# Side-chain preferences of a nanobody against a winged helix domain protein

The target was the conserved virulence factor B-like winged helix domain-containing protein, possibly a single domain of it.

Target sequence: MELQEGDKVDLIIGVQTALGYTVLINETYEGLLYNNEVFSDVEEGMKTYGYIKKIREDEKIDVSLRPQGFKNVIDEDVEKILRKLEEKGPLMLTDKSSPEAIKFRLQMSKKAFKRAVGSLYKQRKIQIFEDRIELIKKN

Starting nanobody, numbered sequentially along the chain: QVQLVESGGGLVQVGGSLRLSCVVSGSVPRIFLTGWYRQAPGKRREMVADIIVYYPPRYAGSVKGRFTISRDNAKKTSYLQMNNVKPEDTGVYYCRLFSSGLYWGQGTQVTVSS

Modelled complex:
Amino acid sequence: MELQEGDKVDLIIGVQTALGYTVLINETYEGLLYNNEVFSDVEEGMKTYGYIKKIREDEKIDVSLRPQGFKNVIDEDVEKILRKLEEKGPLMLTDKSSPEAIKFRLQMSKKAFKRAVGSLYKQRKIQIFEDRIELIKKN
Amino acid sequence: QVQLVESGGGLVQVGGSLRLSCVVSGSVPRIFLTGWYRQAPGKRREMVADIIVYYPPRYAGSVKGRFTISRDNAKKTSYLQMNNVKPEDTGVYYCRLFSSGLYWGQGTQVTVSS
Repeated sequence: MELQEGDKVDLIIGVQTALGYTVLINETYEGLLYNNEVFSDVEEGMKTYGYIKKIREDEKIDVSLRPQGFKNVIDEDVEKILRKLEEKGPLMLTDKSSPEAIKFRLQMSKKAFKRAVGSLYKQRKIQIFEDRIELIKKN
Repeated sequence: QVQLVESGGGLVQVGGSLRLSCVVSGSVPRIFLTGWYRQAPGKRREMVADIIVYYPPRYAGSVKGRFTISRDNAKKTSYLQMNNVKPEDTGVYYCRLFSSGLYWGQGTQVTVSS
């Protein structure tokens, strides 16, 4: 099998079942996108991108719409926050913001937001204020 | 239970034409992809042409302009019209579909003779 867990792949979304959508991976392999992995609108017949989540011992393949691995997931969320800060200036969200506001503004869970902000803060790339987050300007 | 049956293969002269058919037997729900692949001796299986639902047909560069894929949804049949065939087109041709799962036919031999 030429696939590995974490690989970014092409998906064709197939039949919706009770467990999730059947998918065709890289026009070659059959897989399953579980309902609890559907974070955006998908429709039968849609072409999209996804990631190999697990290749089972019986060679059945589970996929996700999100990057796999703790580090890779955090990097994507970090990049999204950095892009917003660079493009639009101060971000009027904090760890006190509602999950709904964070999902609406960033298309991100509150848990993922807190992890990404924590990472950026430890890297000294952002400053956290009572009502907002700003980029730290370097000399 | 689902079976793909290719037909129409055989011997064809260089520059000639051949039409391959693939009939789906058994019950499948909606078909999201139907396509034709080929395998020449000593080479890996390659896409020749396919139709993904909502998208125009696609062709390998080596066959574009010479081959045409089509389908008849009422008959659950796909076709590959092969025109102006070349020796490089020799190989086993497989039909494939993606529906409730991924299904392959057993293949039909096409041999292009000079």

All structures and effects on binding described here were computed rather than measured.

## CDR3 and CDR1 along the target's strands

The starting nanobody served as the reference, the best design so far. The first mutation placed leucine at the position of its Phe98, a CDR3 residue that lay against Ile12, Gly14, Thr22, Val23 and Leu24 of the target. With this mutation, the predicted affinity fell. No binding arrangement could be modelled with confidence, and the mutation was dropped. Leucine is hydrophobic but lacks a broad, flat ring, and it probably covered less of this largely nonpolar patch.

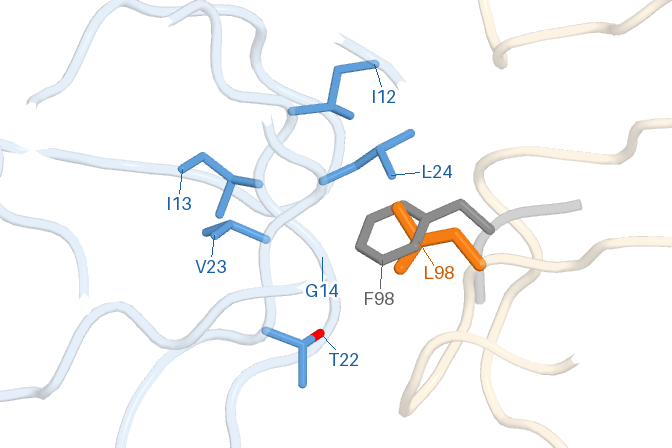
Leucine in place of binder Phe98, with the old side chain in gray, the new one in orange and target Ile12, Ile13, Gly14, Thr22, Val23 and Leu24 in blue. Each close-up shows one of several predicted models, with close polar atoms joined by dashes; the text counts only contacts that most of the models share.

The next design had serine in place of Gly101, a CDR3 residue that only grazed target Glu30. Should the binder carry this serine, the prediction ran, its affinity would hold roughly steady. Ser101 formed a hydrogen bond with Glu30, and binder Leu33 came to rest against target Glu27. A hydrogen bond to an exposed carboxylate competes with water, which may explain the lack of benefit. The reference kept its glycine.

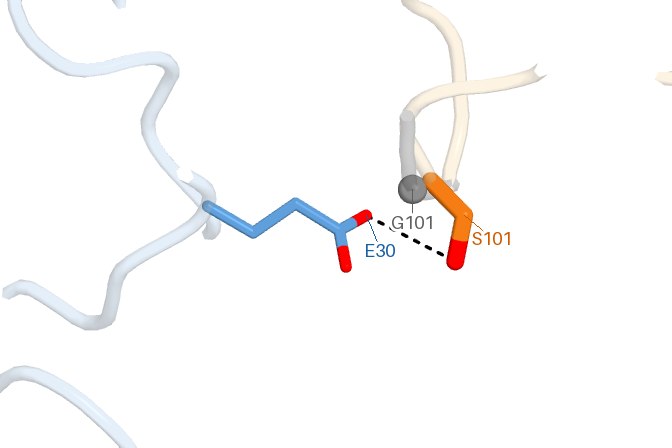
Serine in place of binder Gly101, beside target Glu30.

In CDR1, proline was tried in place of Arg30, which made marginal contact with target Glu44. Modelled binding, given this mutation, stayed about level. Pro30 had no persistent contact with the target, while binder Leu33 again met target Glu27. Despite their opposite charges, Arg30 and Glu44 apparently contributed little as a pair. The proline was not adopted.

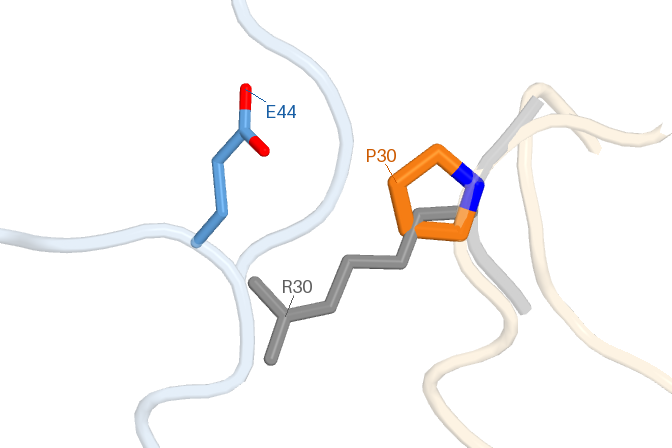
Proline in place of binder Arg30, near target Glu44.

Methionine was then introduced in place of CDR3 Ser100, which sat at the fringe of target Val15, Thr22 and Glu30. The result was likely on par with the reference. Met100 brushed the same residues just as lightly, so its longer, nonpolar side chain seemed to find no additional surface to bury. The reference was unchanged.

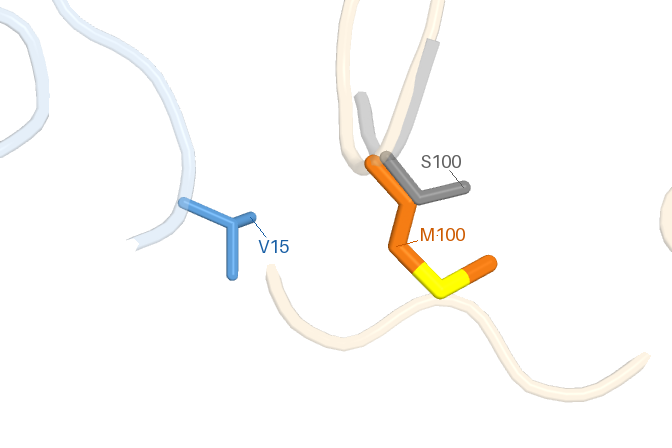
Methionine in place of binder Ser100, near target Val15.

The neighbouring binder residue, Ser99, was only loosely in touch with target Val15 and Thr22. Leucine in place of Ser99 led to a loss of predicted affinity and was set aside. The model of the complex was too uncertain to assign contacts, although a branched side chain may have been hard to accommodate where the loop approached the target.

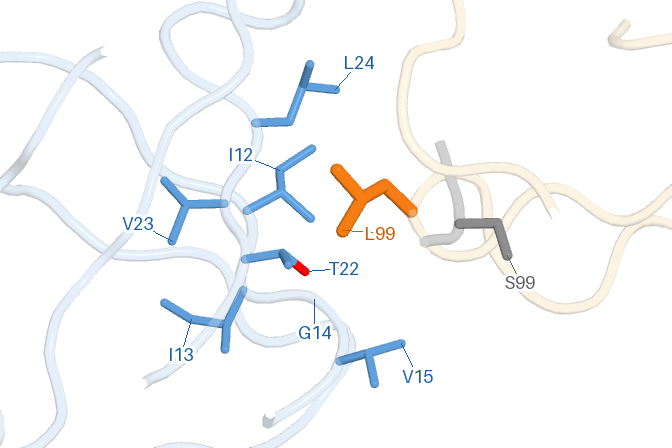
Leucine in place of binder Ser99, with target Val15, Thr22 and surrounding strand residues.

Another design put histidine in place of binder Phe98, over the patch running from target Ile12 to Leu24. With histidine there, the computed affinity fell, and no reliable placement of the binder emerged. Histidine retains a flat ring, but a smaller and more polar one. Together with the leucine result, this suggested that the patch needed both the breadth and the hydrophobicity of phenylalanine, which was retained.

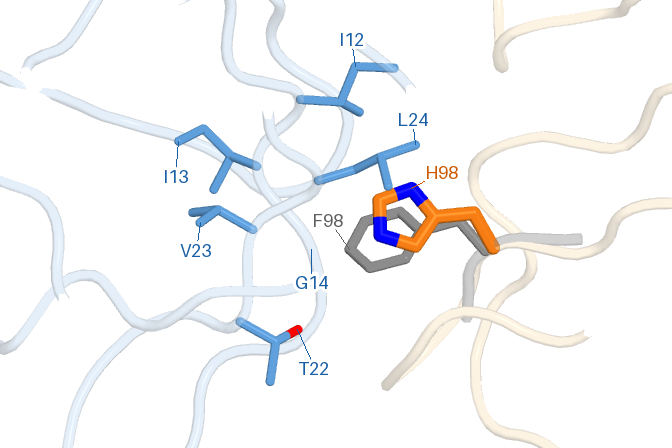
Histidine in place of binder Phe98, with the variant laid onto the earlier design's pose beside target Ile12, Ile13, Gly14, Thr22, Val23 and Leu24.

## CDR2 and CDR1 beside target Gly45

In CDR2, arginine was tried in place of Val53, which rested on target Gly45. Should the binder carry this arginine, its affinity was expected to remain much the same. Arg53 made no lasting contact with the target, and the backbone of binder Ser99 gained a hydrogen bond to target Thr22. Either the valine's contact mattered little or the new bond offset its loss. Val53 stayed in the reference.

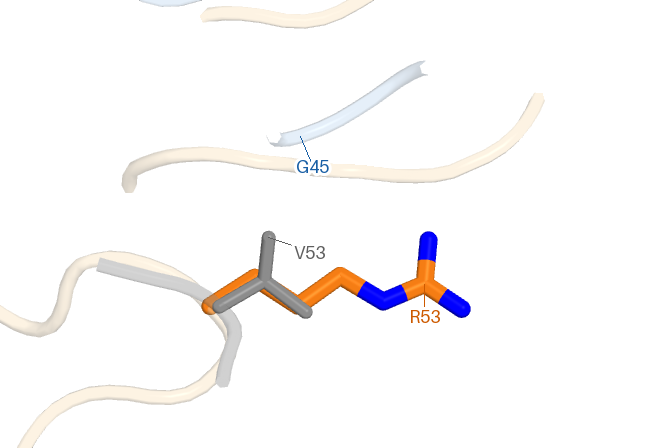
Arginine in place of binder Val53, near target Gly45.

The following design had leucine in place of Phe32, a CDR1 residue spanning target Gly14, Val15, Glu44 and Gly45. Given this mutation, predicted binding rose, and the design became the new reference. Leu32 still lay against Gly14, Glu44 and Gly45, though no longer Val15. Meanwhile, binder Ser99 formed a backbone-to-backbone hydrogen bond with target Val15, and the backbone of binder Ser100 bonded to target Thr22. The smaller side chain plausibly still covered the shallow surface over the target's glycines while letting CDR3 settle closer to the strands.

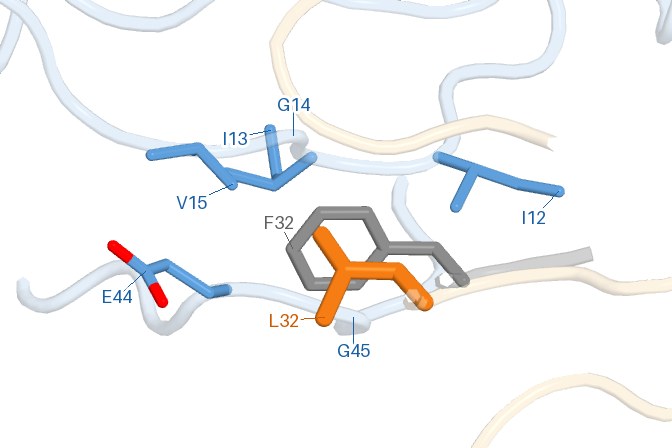
Leucine in place of binder Phe32, with target Ile12, Ile13, Gly14, Val15, Glu44 and Gly45.

## The surface around target Leu24 and Gly14

On this Leu32 background, methionine was placed at the position of CDR3 Leu102, which leaned on target Leu24. This was likely a far poorer binder than the reference, and it was discarded. No dependable complex was obtained. Since both side chains are hydrophobic, shape was the more probable cause: compact, branched leucine may fit against Leu24 in a way that a longer, more flexible chain cannot.

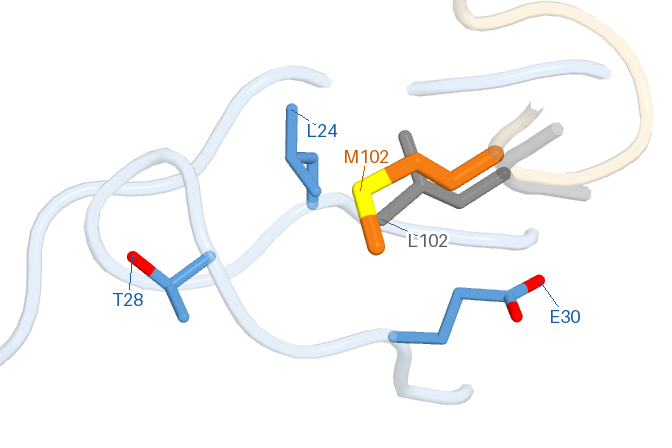
Methionine in place of binder Leu102, with target Leu24, Thr28 and Glu30.

Glycine was next tried in place of binder Leu32, which covered target Gly14, Glu44 and Gly45. The variant showed a loss of predicted affinity, and its position on the target could not be established. Removing the side chain presumably left this surface uncovered and loosened CDR1. Position 32 therefore appeared to suit a hydrophobic group of intermediate size, and leucine was kept.

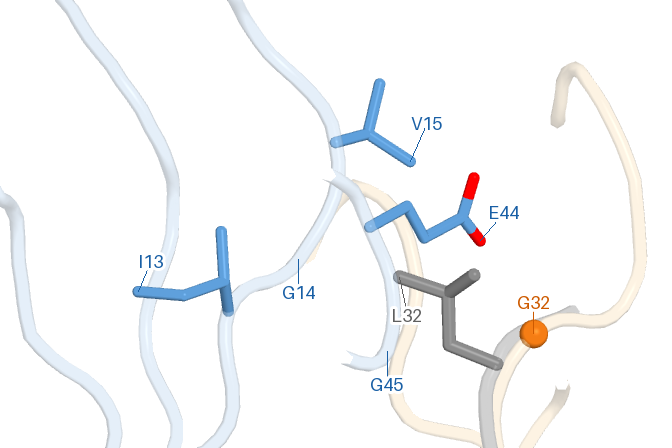
Glycine in place of binder Leu32, with target Ile13, Gly14, Val15, Glu44 and Gly45.

The adjacent CDR1 residue, Leu33, made only glancing contact with target Ile12 and Leu24. With tyrosine in place of Leu33, the predicted affinity fell sharply, so the mutation went no further. The modelling gave no trustworthy arrangement to inspect. One possibility was that the bulky ring crowded the surface used by binder Phe98 or altered the shape of CDR1, since light contact need not mean spare room.

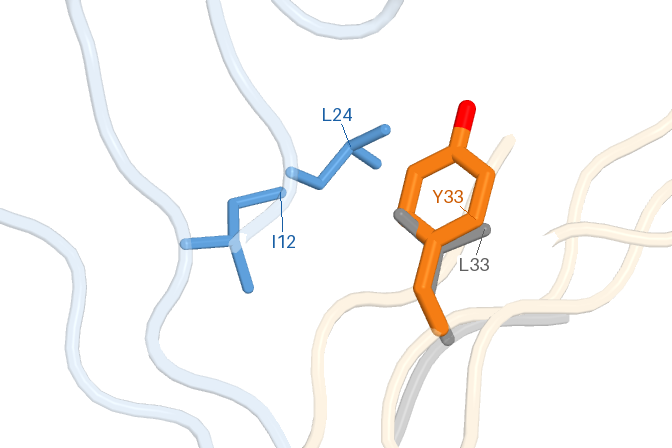
Tyrosine in place of binder Leu33, near target Ile12 and Leu24.

## CDR3 at target Val15 and Thr22

In the Leu32 reference, binder Ser100 lay against target Val15, and its backbone was hydrogen-bonded to target Thr22. Should the binder carry aspartate in place of Ser100, its affinity was predicted to rise. Asp100 kept the backbone bond to Thr22, lost the contact with Val15 and formed no salt bridge, so the contacts did not explain the gain. Aspartate often stabilises tight turns and may have steadied the loop in a way that neither serine nor the earlier methionine did. This design became the reference.

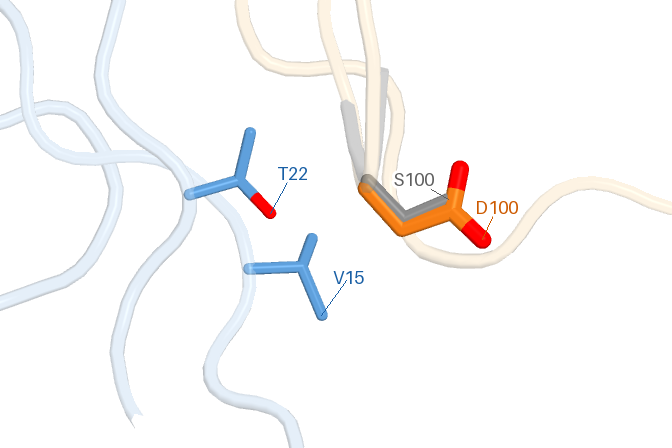
Aspartate in place of binder Ser100, with target Val15 and Thr22.

Phenylalanine was then put in place of binder Ser99, whose backbone paired with that of target Val15. Computed binding, given this mutation, dropped steeply. Phe99 preserved the pairing, lay against Val15 and made a backbone hydrogen bond to target Thr22. Binder Tyr55 also gained a hydrogen bond to the backbone of target Lys47, and binder Leu102 pressed on target Glu30.

However, binder Pro29 lost its contact with Val15, Phe98 lost its contact with Thr22, and Asp100 lost its bond to Thr22. The ring seemed to have gained its contacts by displacing its neighbours. As with leucine earlier, the position appeared intolerant of bulk, and serine was retained.

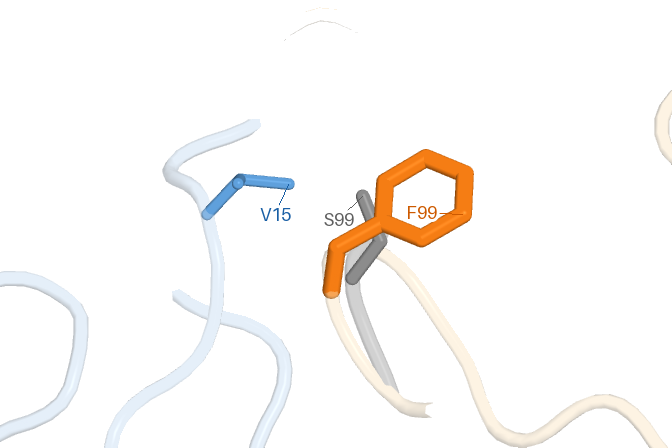
Phenylalanine in place of binder Ser99, beside target Val15.

## The flanks at target Lys47 and Glu30

In CDR2, leucine was introduced in place of Ile52, which in the current reference rested on target Ile12. This was likely a better binder, and it became the reference. Leu52 kept the contact with Ile12 and also reached target Lys47, a contact that Ile52 had made in the starting design but had since lost. Leucine branches one carbon further from the backbone, which may have helped it span Ile12 and the nonpolar stem of the lysine.

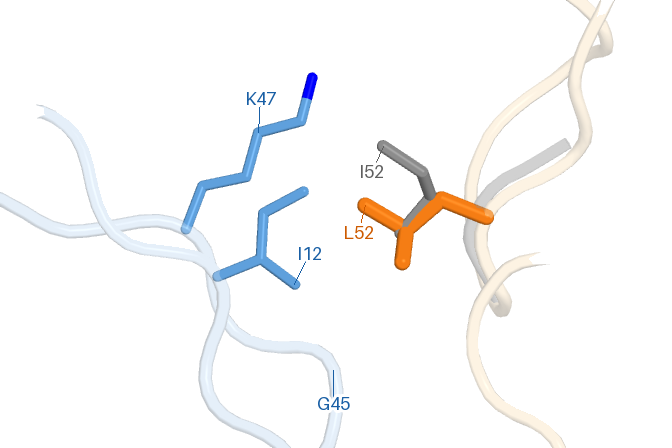
Leucine in place of binder Ile52, with target Ile12, Gly45 and Lys47.

Serine in place of binder Gly101 was examined again on this background, where the glycine skimmed target Thr22 and Glu30. The variant was at approximate parity with the reference in predicted affinity. Ser101 once more formed a hydrogen bond with Glu30, supporting the inference that this bond added little. The mutation was not carried forward.

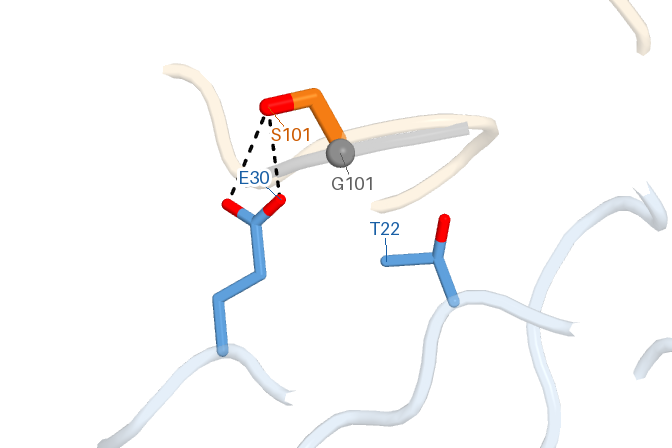
Serine in place of binder Gly101, with target Thr22 and Glu30.

## The interface as a whole

The best design overall combined Leu32, Leu52 and Asp100. It was predicted to bind far better than the starting nanobody, although its interface was modelled with only moderate confidence. In that model, both Leu32 and Asp100 were in contact with target Val15.

Final sequence: QVQLVESGGGLVQVGGSLRLSCVVSGSVPRILLTGWYRQAPGKRREMVADILVYYPPRYAGSVKGRFTISRDNAKKTSYLQMNNVKPEDTGVYYCRLFSDGLYWGQGTQVTVSS

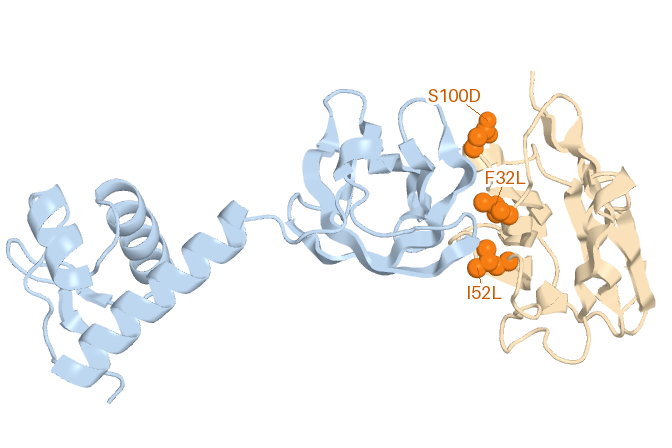
The whole final complex, with the target in pale blue, the binder in pale orange and the side chains that differ from the start as orange spheres.

The predictions favored a closely fitted hydrophobic centre. Among the binder residues tried, this meant phenylalanine at 98 over the target's Ile12 to Leu24 patch, leucine at 102 against target Leu24, leucine at 32 over target Gly14 and Gly45, and leucine at 52 between target Ile12 and Lys47. They also favored a small serine at 99 and aspartate at 100, with the CDR3 backbone bonded to target Val15 and Thr22.

Binder Arg58 formed a salt bridge with target Glu27, and binder Arg96 bonded to that residue's backbone, while the like-charged binder Asp50 lay close by. None of these was mutated, so their importance remained untested. The substitutions tried at binder positions 30, 53 and 101 made little predicted difference.

The changes to avoid, according to the predictions, were a smaller or more polar residue at 98, removal of the side chain at 32 and, most strongly, methionine at 102, tyrosine at 33 or a bulky side chain such as phenylalanine at 99.